Target, histone H1-like protein Hc1 from Bacteroidales (possibly one domain of it): MDRRFIAKKEFNLNRFIIYKKKNMNELIAKIKELNEAFMSDAALQIEKGNKAAGTRARKASLELEKLMKEFRKASLEASK

Starting antibody Fv: VH: EVQLQESGPSLVKPSQTLSLTCSVTGDDVERGKQSWIRKFPGNKLEYMGYIDSFGSTVYHPSLKSRISITRDTSKNQYYLQLNSVTTEDTATYYCASHRNRVWGAGTTVTVSS VL: DIVLTQSPATLSVTPGDSVSLSCRASQSIIVFLHWYQQKSHESPRLLIKYASTRMSGIPSRFSGSGSGTDFTLSINSVETEDFGMYFCQQDNTDPYTFGGGTKLEIK

Modelled complex:
């Protein structure tokens, strides 16, 4: 078996793995930042009855729902 | 637009309590994590701790017995208390908003007889 | 505690050189690693969040890469205003921690 063929195949696989890992890392970063905002605003509604915070928390929760769906797709794709 | 400003003494005697205030404008002090960070002579940074929106605090283990971070929402301020200071606590102290990624200008505190 | 080890401690370069600064974590922090610049008499400025996301207003010559335990800040064609201290910081695990810093200085 030609060592140059094996090395090229391993190089291409590594680039594909790096691409999929980068996509999930970007989703996790977005999810973390948005979840921190959600938890902060939810706390303000719970502790202080802050109506504006409640509105922001509900908006953040909708965006989190979309990101969770995207993560499930990316997670499944990375498992293939 | 979001600004943080530290205030407090520049000189504290050993064994006393260091008390600093962070005044926040442009955002609510209860939103996100509000932090205290210090820079020692020699350019080393230490993340001292934070207070979160729930009022819960997390402190650096080396400071846990001496540190208190609190807030006053009516003044939009949060505070650092560091008990029983020594000369090793001489540093520039920064308040910082984790949510906004913004730091105050810093205040230099010297602990000396 | 998660220890962040920055290397080298000092980089002496001529403007126009390209450099890489290393930050290594004692355990995986995924991508929850942020890069700060601090010039003399200034507050730290966030350059890169989440390992690779450049903050608004930061010149494109700054870039970040890595995940897990090994992270790199790259500066392509260093300019005179870039000299100062560079710190990595993690917020994956409490307590949050900083690296020991890299001083970028003129040769």
């Amino acid at each position: 078996m030609d060592r140059r063929f094996i090395a090229k195949k391993e190089f291409n696989l590594n680039r594909f793995i790096i691409y999929k890992k980068k996509n999930m890392n970007e989703l996790i970063a977005k999810i973390k930042e948005l979840n921190e905002a959600f938890m902060s605003d939810a706390a303000l509604q719970i502790e202080k009855g802050n109506k504006a915070a409640g509105t922001r928390a509900r908006k953040a929760s909708l965006e989190l729902e979309k990101l969770m769906k995207e993560f499930r797709k990316a997670s499944l794709e990375a498992s293939k | 637009e979001v600004q943080l400003q530290e205030s407090g003494p520049s000189l504290v005697k050993p064994s006393q309590t260091l008390s600093l205030t962070c005044s926040v404008t442009g955002d609510d002090v209860e939103r996100g994590k509000q932090s205290w960070i210090r820079k020692f002579p020699g350019n080393k940074l230490e993340y001292m701790g934070y207070i979160d929106s729930f009022g819960s605090t997390v402190y650096h283990p080396s400071l846990k017995s001496r540190i208190s971070i609190t807030r006053d929402t009516s003044k939009n301020q949060y505070y650092l208390q560091l008990n029983s200071v020594t000369t090793e606590d001489t540093a520039t102290y920064y308040c910082a908003s984790h949510r906004n990624r913004v730091w105050g200008a810093g205040t230099t505190v010297t602990v000396s007889s | 505690d998660i220890v962040l080890t920055q290397s080298p401690a000092t980089l002496s370069v001529t403007p126009g050189d390209s450099v890489s600064l290393s930050c290594r974590a004692s355990q995986s922090i995924i991508v929850f690693l942020h890069w700060y610049q601090q010039k003399s008499h200034e507050s730290p400025r966030l350059l890169i969040k989440y390992a690779s996301t450049r903050m608004s207003g930061i010149p494109s010559r700054f870039s970040g890469s890595g995940s897990g335990t090994d992270f790199t800040l790259s500066i392509n064609s260093v300019e005179t205003e870039d000299f100062g201290m560079y710190f990595c910081q993690q917020d994956n695990t409490d307590p949050y921690t900083f690296g020991g810093g890299t001083k970028l200085e003129i040769k």

The site was mostly helical, running from target N25 to K48 and taking in R56 and the loop residue N50. In the starting design, the light chain covered target N25 to E33, while the heavy chain lay against S40, D41, L44, K48 and their neighbours.

All structures were modelled, and each verdict on binding is a prediction drawn from them rather than a measurement. Each step mutated the baseline, the best design up to that point. Numbering is sequential along each chain, and antibody residues are marked heavy or light.

## Step 1: heavy 101, light 30 and 32

Heavy R to K at position 101 (CDR-H3), with light I to Y at 30 and F to K at 32 (CDR-L1), ranked far worse than the starting design, which remained the baseline. No reliable complex emerged. Light F32 had packed against target I28 and K32, where a lysine would plausibly trade hydrophobic contact for charge repulsion.

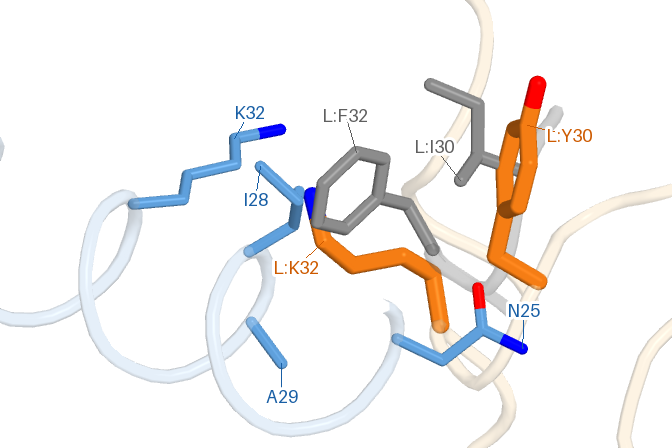
Light F32K and I30Y near target N25, I28, A29 and K32, with old side chains gray, new ones orange and target residues blue. Throughout, dashed lines are the polar contacts of just the one model drawn; the discussion ignores those that don't recur across predictions.

## Step 2: heavy 54, light 91 and 92

Heavy F to M at position 54 (CDR-H2), with light D to N at 91 and N to W at 92 (CDR-L3), was predicted to diminish binding and was discarded. Heavy M54 kept contact with target A43 but not M39, and light W92 found no partner. Neutral light N91 lost the aspartate's salt bridge and backbone hydrogen bond to target K32. That loss may have outweighed new salt bridges from heavy K33 and R101 to target E36 and E33.

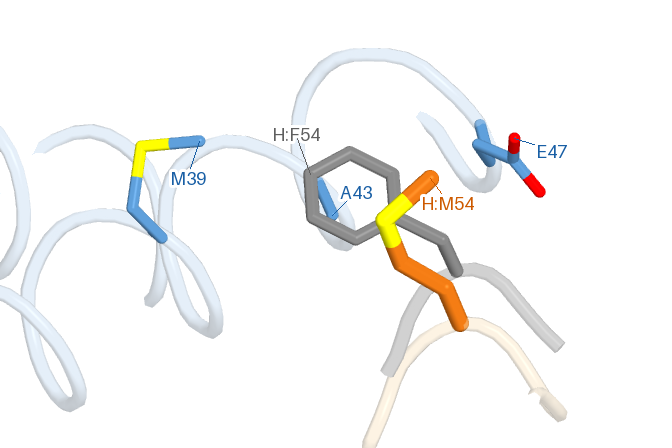
Heavy F54M beside target M39, A43 and E47.

## Step 3: heavy 54 and 99, light 31

Heavy F to S at position 54 and R to Q at 99 (CDR-H3), with light V to I at 31 (CDR-L1), left predicted binding about unchanged and was not adopted. Packing on target M39, A43 and, from heavy R31, L44 was lost. Heavy Q99 reached target A37 and light I31 added A29 to its N25 contact, so gains and losses may have cancelled.

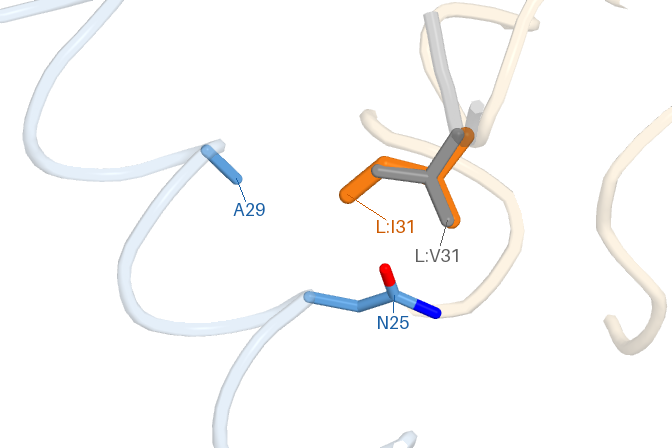
Light V31I beside target N25 and A29.

## Step 4: heavy 54 and 101

Heavy F to M at position 54 and R to Y at 101 outperformed the baseline in silico and replaced it. Heavy R101 had lacked a stable partner, whereas the tyrosine hydrogen-bonded to target E33. Heavy M54 only brushed target A43 and E47, making the new bond the likelier explanation, although neither mutation was tested alone.

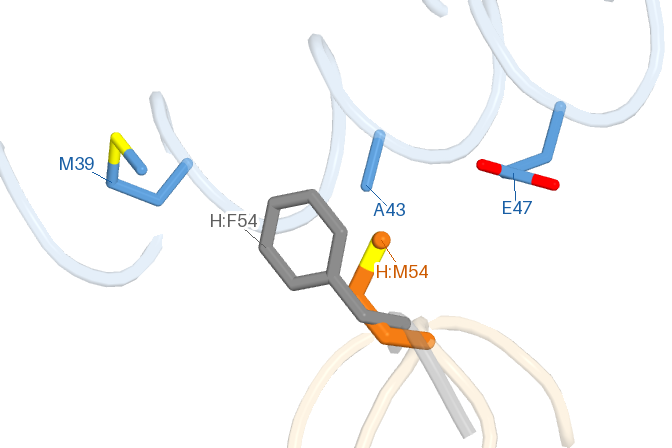
Heavy F54M near target M39, A43 and E47.

## Step 5: heavy 53 and 98, light 31

The predicted effect of heavy S to Q at position 53 (CDR-H2) and H to R at 98 (CDR-H3), with light V to D at 31, was strongly negative. The variant had no dependable placement and was dropped. Heavy S53 had hydrogen-bonded to target S40 at close range, where glutamine may have been too long.

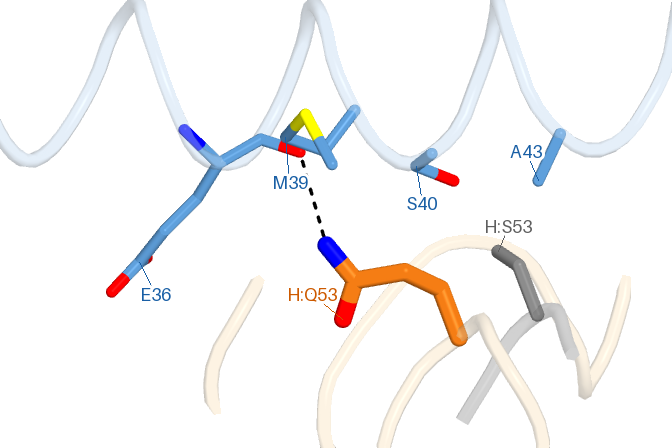
Heavy S53Q near target E36, M39, S40 and A43.

## Step 6: heavy 31, light 91

Heavy R to Y at position 31 (CDR-H1) and light D to S at 91 were predicted to be very harmful, and the baseline stood. The antibody could not be placed with confidence. The original residues had formed salt bridges with target D41 and K32, respectively, which neutral replacements could not supply.

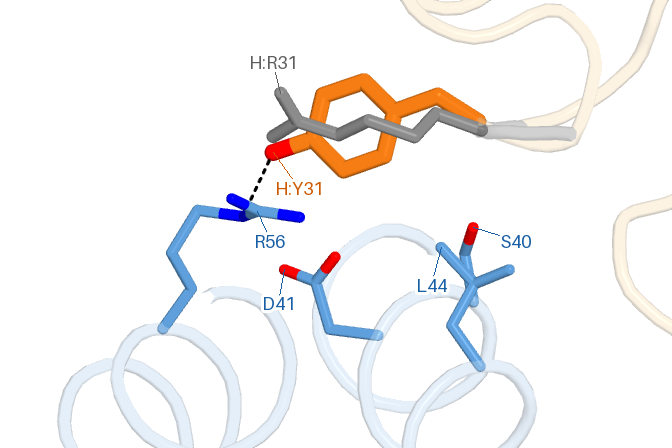
Heavy R31Y near target S40, D41, L44 and R56.

## Step 7: heavy 32, light 32

Heavy G to S at position 32 (CDR-H1), with light F to Y at 32, underperformed badly in silico and was set aside. Light Y32 still packed on target K32 and hydrogen-bonded to the I28 backbone. However, the heavy glycine's backbone hydrogen bond to target S40 vanished, suggesting little room there for a side chain.

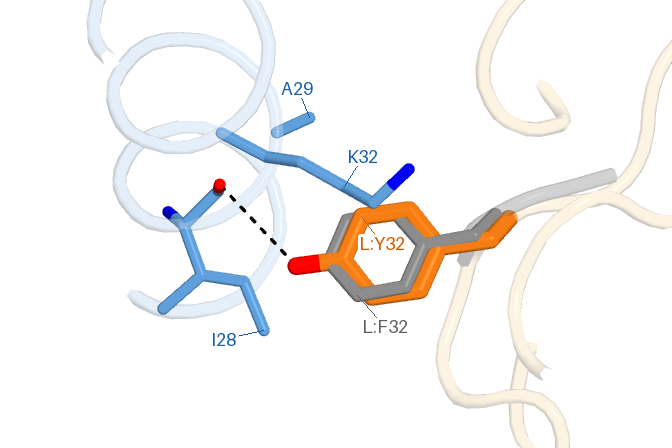
Light F32Y beside target I28, A29 and K32.

## Step 8: heavy 101, light 31

Heavy Y to F at position 101 and light V to F at 31 ranked far below the baseline and were rejected. No trustworthy pose was found. Phenylalanine lacks the hydroxyl that could bond to target E33, and a ring at light 31 may have crowded target N25.

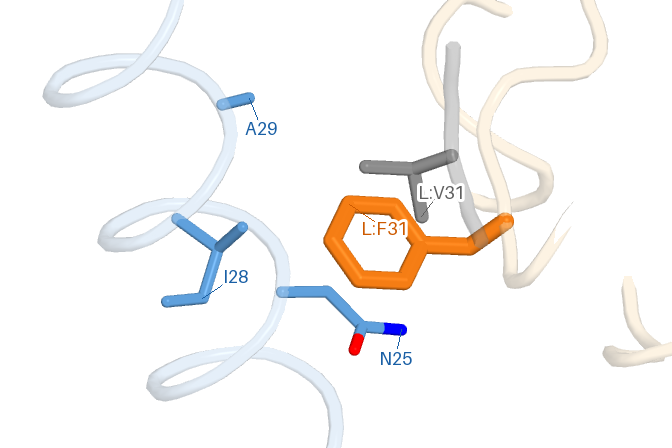
Light V31F near target N25, I28 and A29.

## Step 9: heavy 31, light 30 and 32

Heavy R to S at position 31, with light I to L at 30 and F to P at 32, was predicted to diminish binding sharply and was not kept. The binding mode was unresolved. Serine could not replace the salt bridge to target D41, and proline removed the ring lying on target I28 and K32.

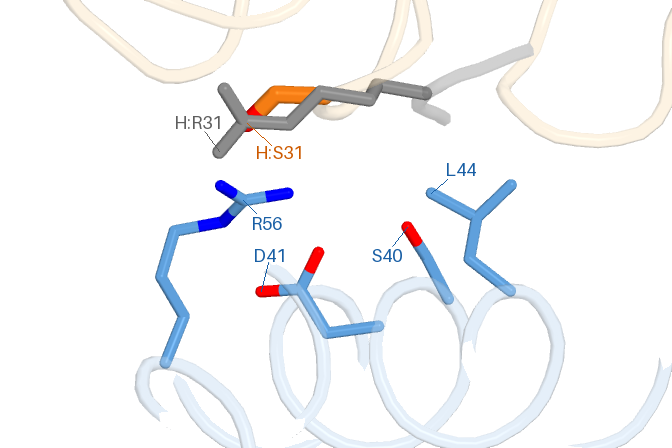
Heavy R31S near target S40, D41, L44 and R56.

## Step 10: heavy 98, light 31

Heavy H to T at position 98 and light V to I at 31 ranked far worse, leaving the baseline in place. Light I31 still touched target N25, but heavy 98 lost its faint contact with target E36, and heavy S53 its hydrogen bond to S40. The isoleucine had appeared in step 3 without a net penalty, casting some suspicion on the threonine.

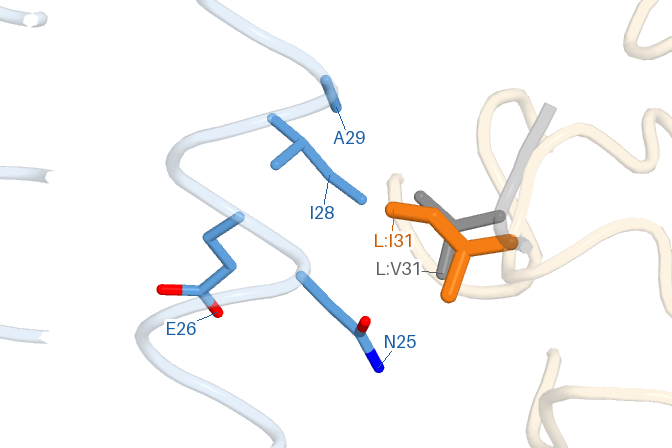
Light V31I near target N25, E26, I28 and A29.

## Step 11: heavy 53, 98 and 99

Three heavy mutations, S to T at position 53, H to K at 98 and R to L at 99, were predicted to boost binding and formed the new baseline. Heavy T53 kept the hydrogen bond to target S40 and, with its extra methyl group, also packed on L44. Heavy K98 made a salt bridge with target E36 despite the nearby positive K32. Heavy L99 settled on target A37, a nonpolar partner the arginine had not engaged. Any of the three could have contributed.

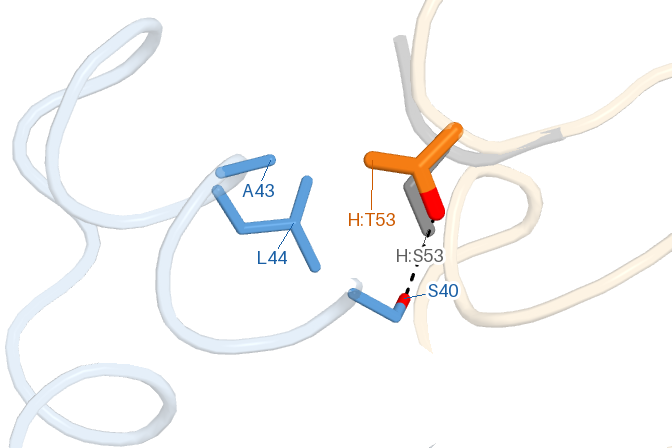
Heavy S53T beside target S40, A43 and L44.

## Step 12: heavy 34, light 92

Heavy Q to R at position 34 (CDR-H1) and light N to S at 92 were predicted to be helpful and were carried forward. Neither position held a steady target contact before or after. Heavy L99 gained packing on target E36, hinting at an indirect effect, but the contacts did not otherwise explain the result.

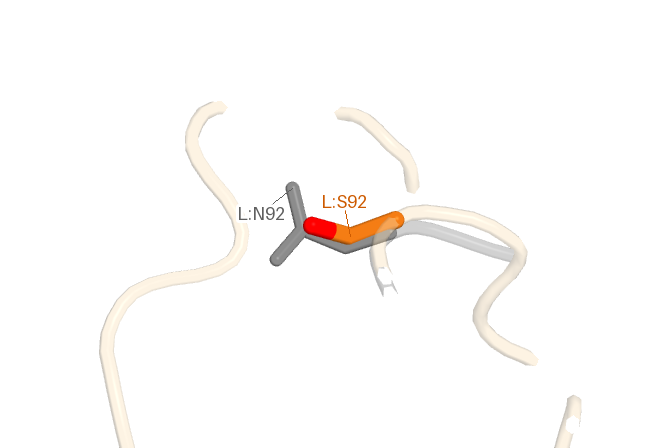
Light N92S, with no target residue close enough to be drawn.

## Step 13: heavy 32, light 32

For heavy G to Y at position 32 and light F to I at 32, the predicted effect was strongly negative, and both were discarded. The heavy backbone bond to target S40 again disappeared, and light I32 held target K32 but not I28. Salt bridges to target D41 and K32 and heavy D28's hydrogen bond to N50 also broke, suggesting a wider displacement.

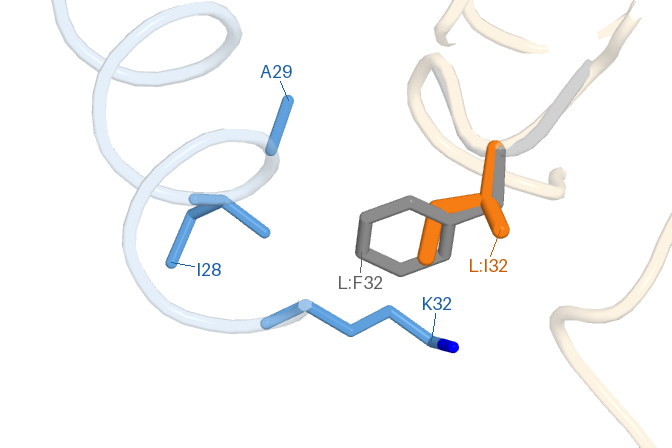
Light F32I beside target I28, A29 and K32.

## Step 14: heavy 31, light 30 and 50

Heavy R to S at position 31, with light I to R at 30 and Y to L at 50 (CDR-L2), fell far short of the baseline in silico and was dropped. No credible complex was obtained. Losing the charge that paired with target D41, or the light-chain ring covering A29 and E33, could have been responsible.

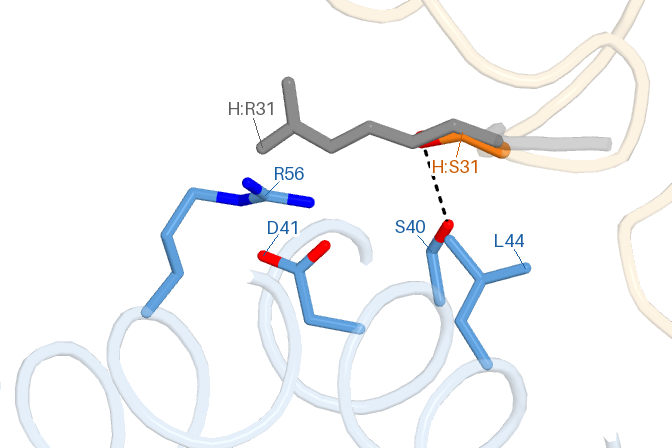
Heavy R31S near target S40, D41, L44 and R56.

## Step 15: heavy 28, light 31

Heavy D to Y at position 28 (CDR-H1) and light V to R at 31 ranked far worse and were not retained. Heavy Y28 kept the hydrogen bond to target N50 and added packing on L44, K48 and N50. Light R31 bonded to target N25 and spread onto E26 and A29. Meanwhile, heavy R31, T53 and L99 lost packing on target R56, L44 and E36, respectively, so bulk at the edges may have unsettled the centre.

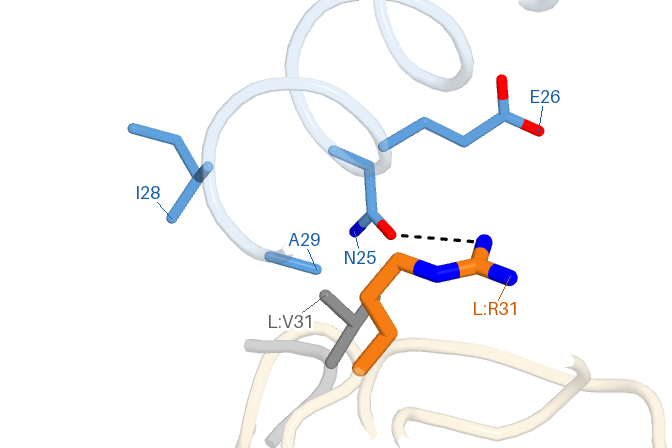
Light V31R beside target N25, E26, I28 and A29.

## Step 16: heavy 101, light 50

Heavy Y to R at position 101 and light Y to K at 50 were predicted to be very harmful, so the baseline was unchanged. Both new residues formed salt bridges with target E33, replacing the tyrosines' hydrogen bond and packing there. Light K49 already paired with that glutamate, so the extra positive charges may have repelled one another.

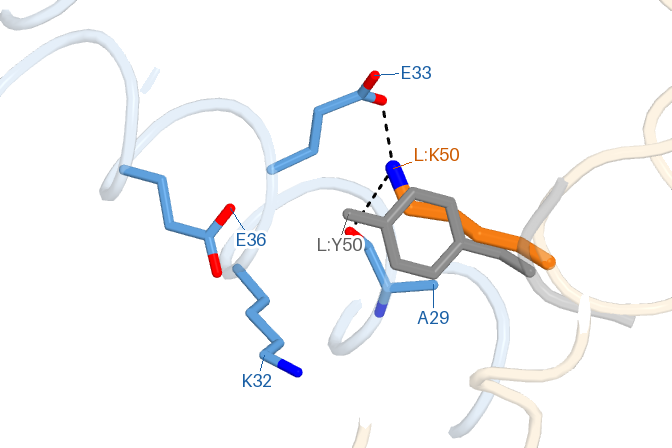
Light Y50K near target A29, K32, E33 and E36.

## Step 17: heavy 98, light 32

Heavy K to P at position 98 and light F to Y at 32 underperformed in silico and were rejected. Light Y32 preserved the packing on target I28 and K32. The likelier cost lay at target E36, which lost both its salt bridge with heavy K98 and its contact with heavy L99.

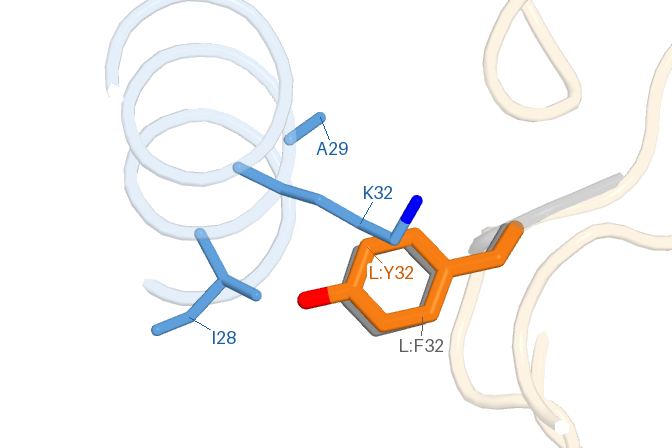
Light F32Y beside target I28, A29 and K32.

## Step 18: heavy 31 and 101, light 50

Heavy R to I at position 31 and Y to G at 101, with light Y to A at 50, was predicted to diminish binding greatly and was discarded. Heavy I31 packed on target L44 but could not pair with D41. Removing both tyrosines took away their contacts with target E33, and the bond from heavy D28 to target N50 also went.

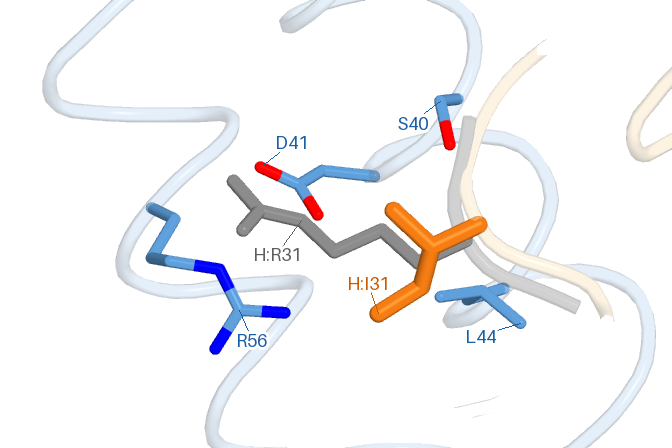
Heavy R31I near target S40, D41, L44 and R56.

## The resulting design

The best design was the baseline set in step 12: VH: EVQLQESGPSLVKPSQTLSLTCSVTGDDVERGKRSWIRKFPGNKLEYMGYIDTMGSTVYHPSLKSRISITRDTSKNQYYLQLNSVTTEDTATYYCASKLNYVWGAGTTVTVSS VL: DIVLTQSPATLSVTPGDSVSLSCRASQSIIVFLHWYQQKSHESPRLLIKYASTRMSGIPSRFSGSGSGTDFTLSINSVETEDFGMYFCQQDSTDPYTFGGGTKLEIK

It combined the mutations of steps 4, 11 and 12, ranked far better than the start and had a confidently modelled interface.

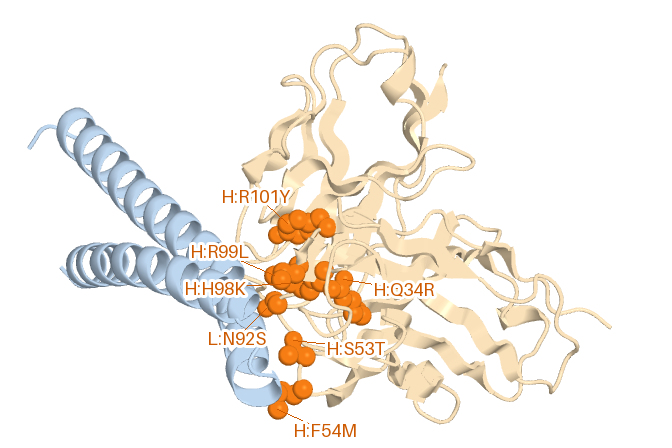
The whole final complex, with the target pale blue, the antibody pale orange and side chains that differ from the start as orange spheres.

Because mutations came in groups, the preferences of single positions remained inferences. The predictions favored complementary charges along the site: heavy R31 for target D41, heavy K98 for E36, heavy E30 for K48, light D91 for K32 and the framework residue light K49 for E33. They also favored tyrosines at heavy 101 and light 50 around target E33, an aromatic ring at light 32 over I28 and K32, and leucine at heavy 99 on A37.

Near target S40, the preference was for glycine at heavy 32 and a small hydroxyl side chain, such as threonine, at heavy 53. At the edges, compact heavy D28 and light V31 suited target N50 and N25, while heavy 54 appeared tolerant. The predictions argued against neutralizing heavy R31 or light D91, enlarging heavy G32, adding bulk at the edges, and crowding more positive charge around target E33.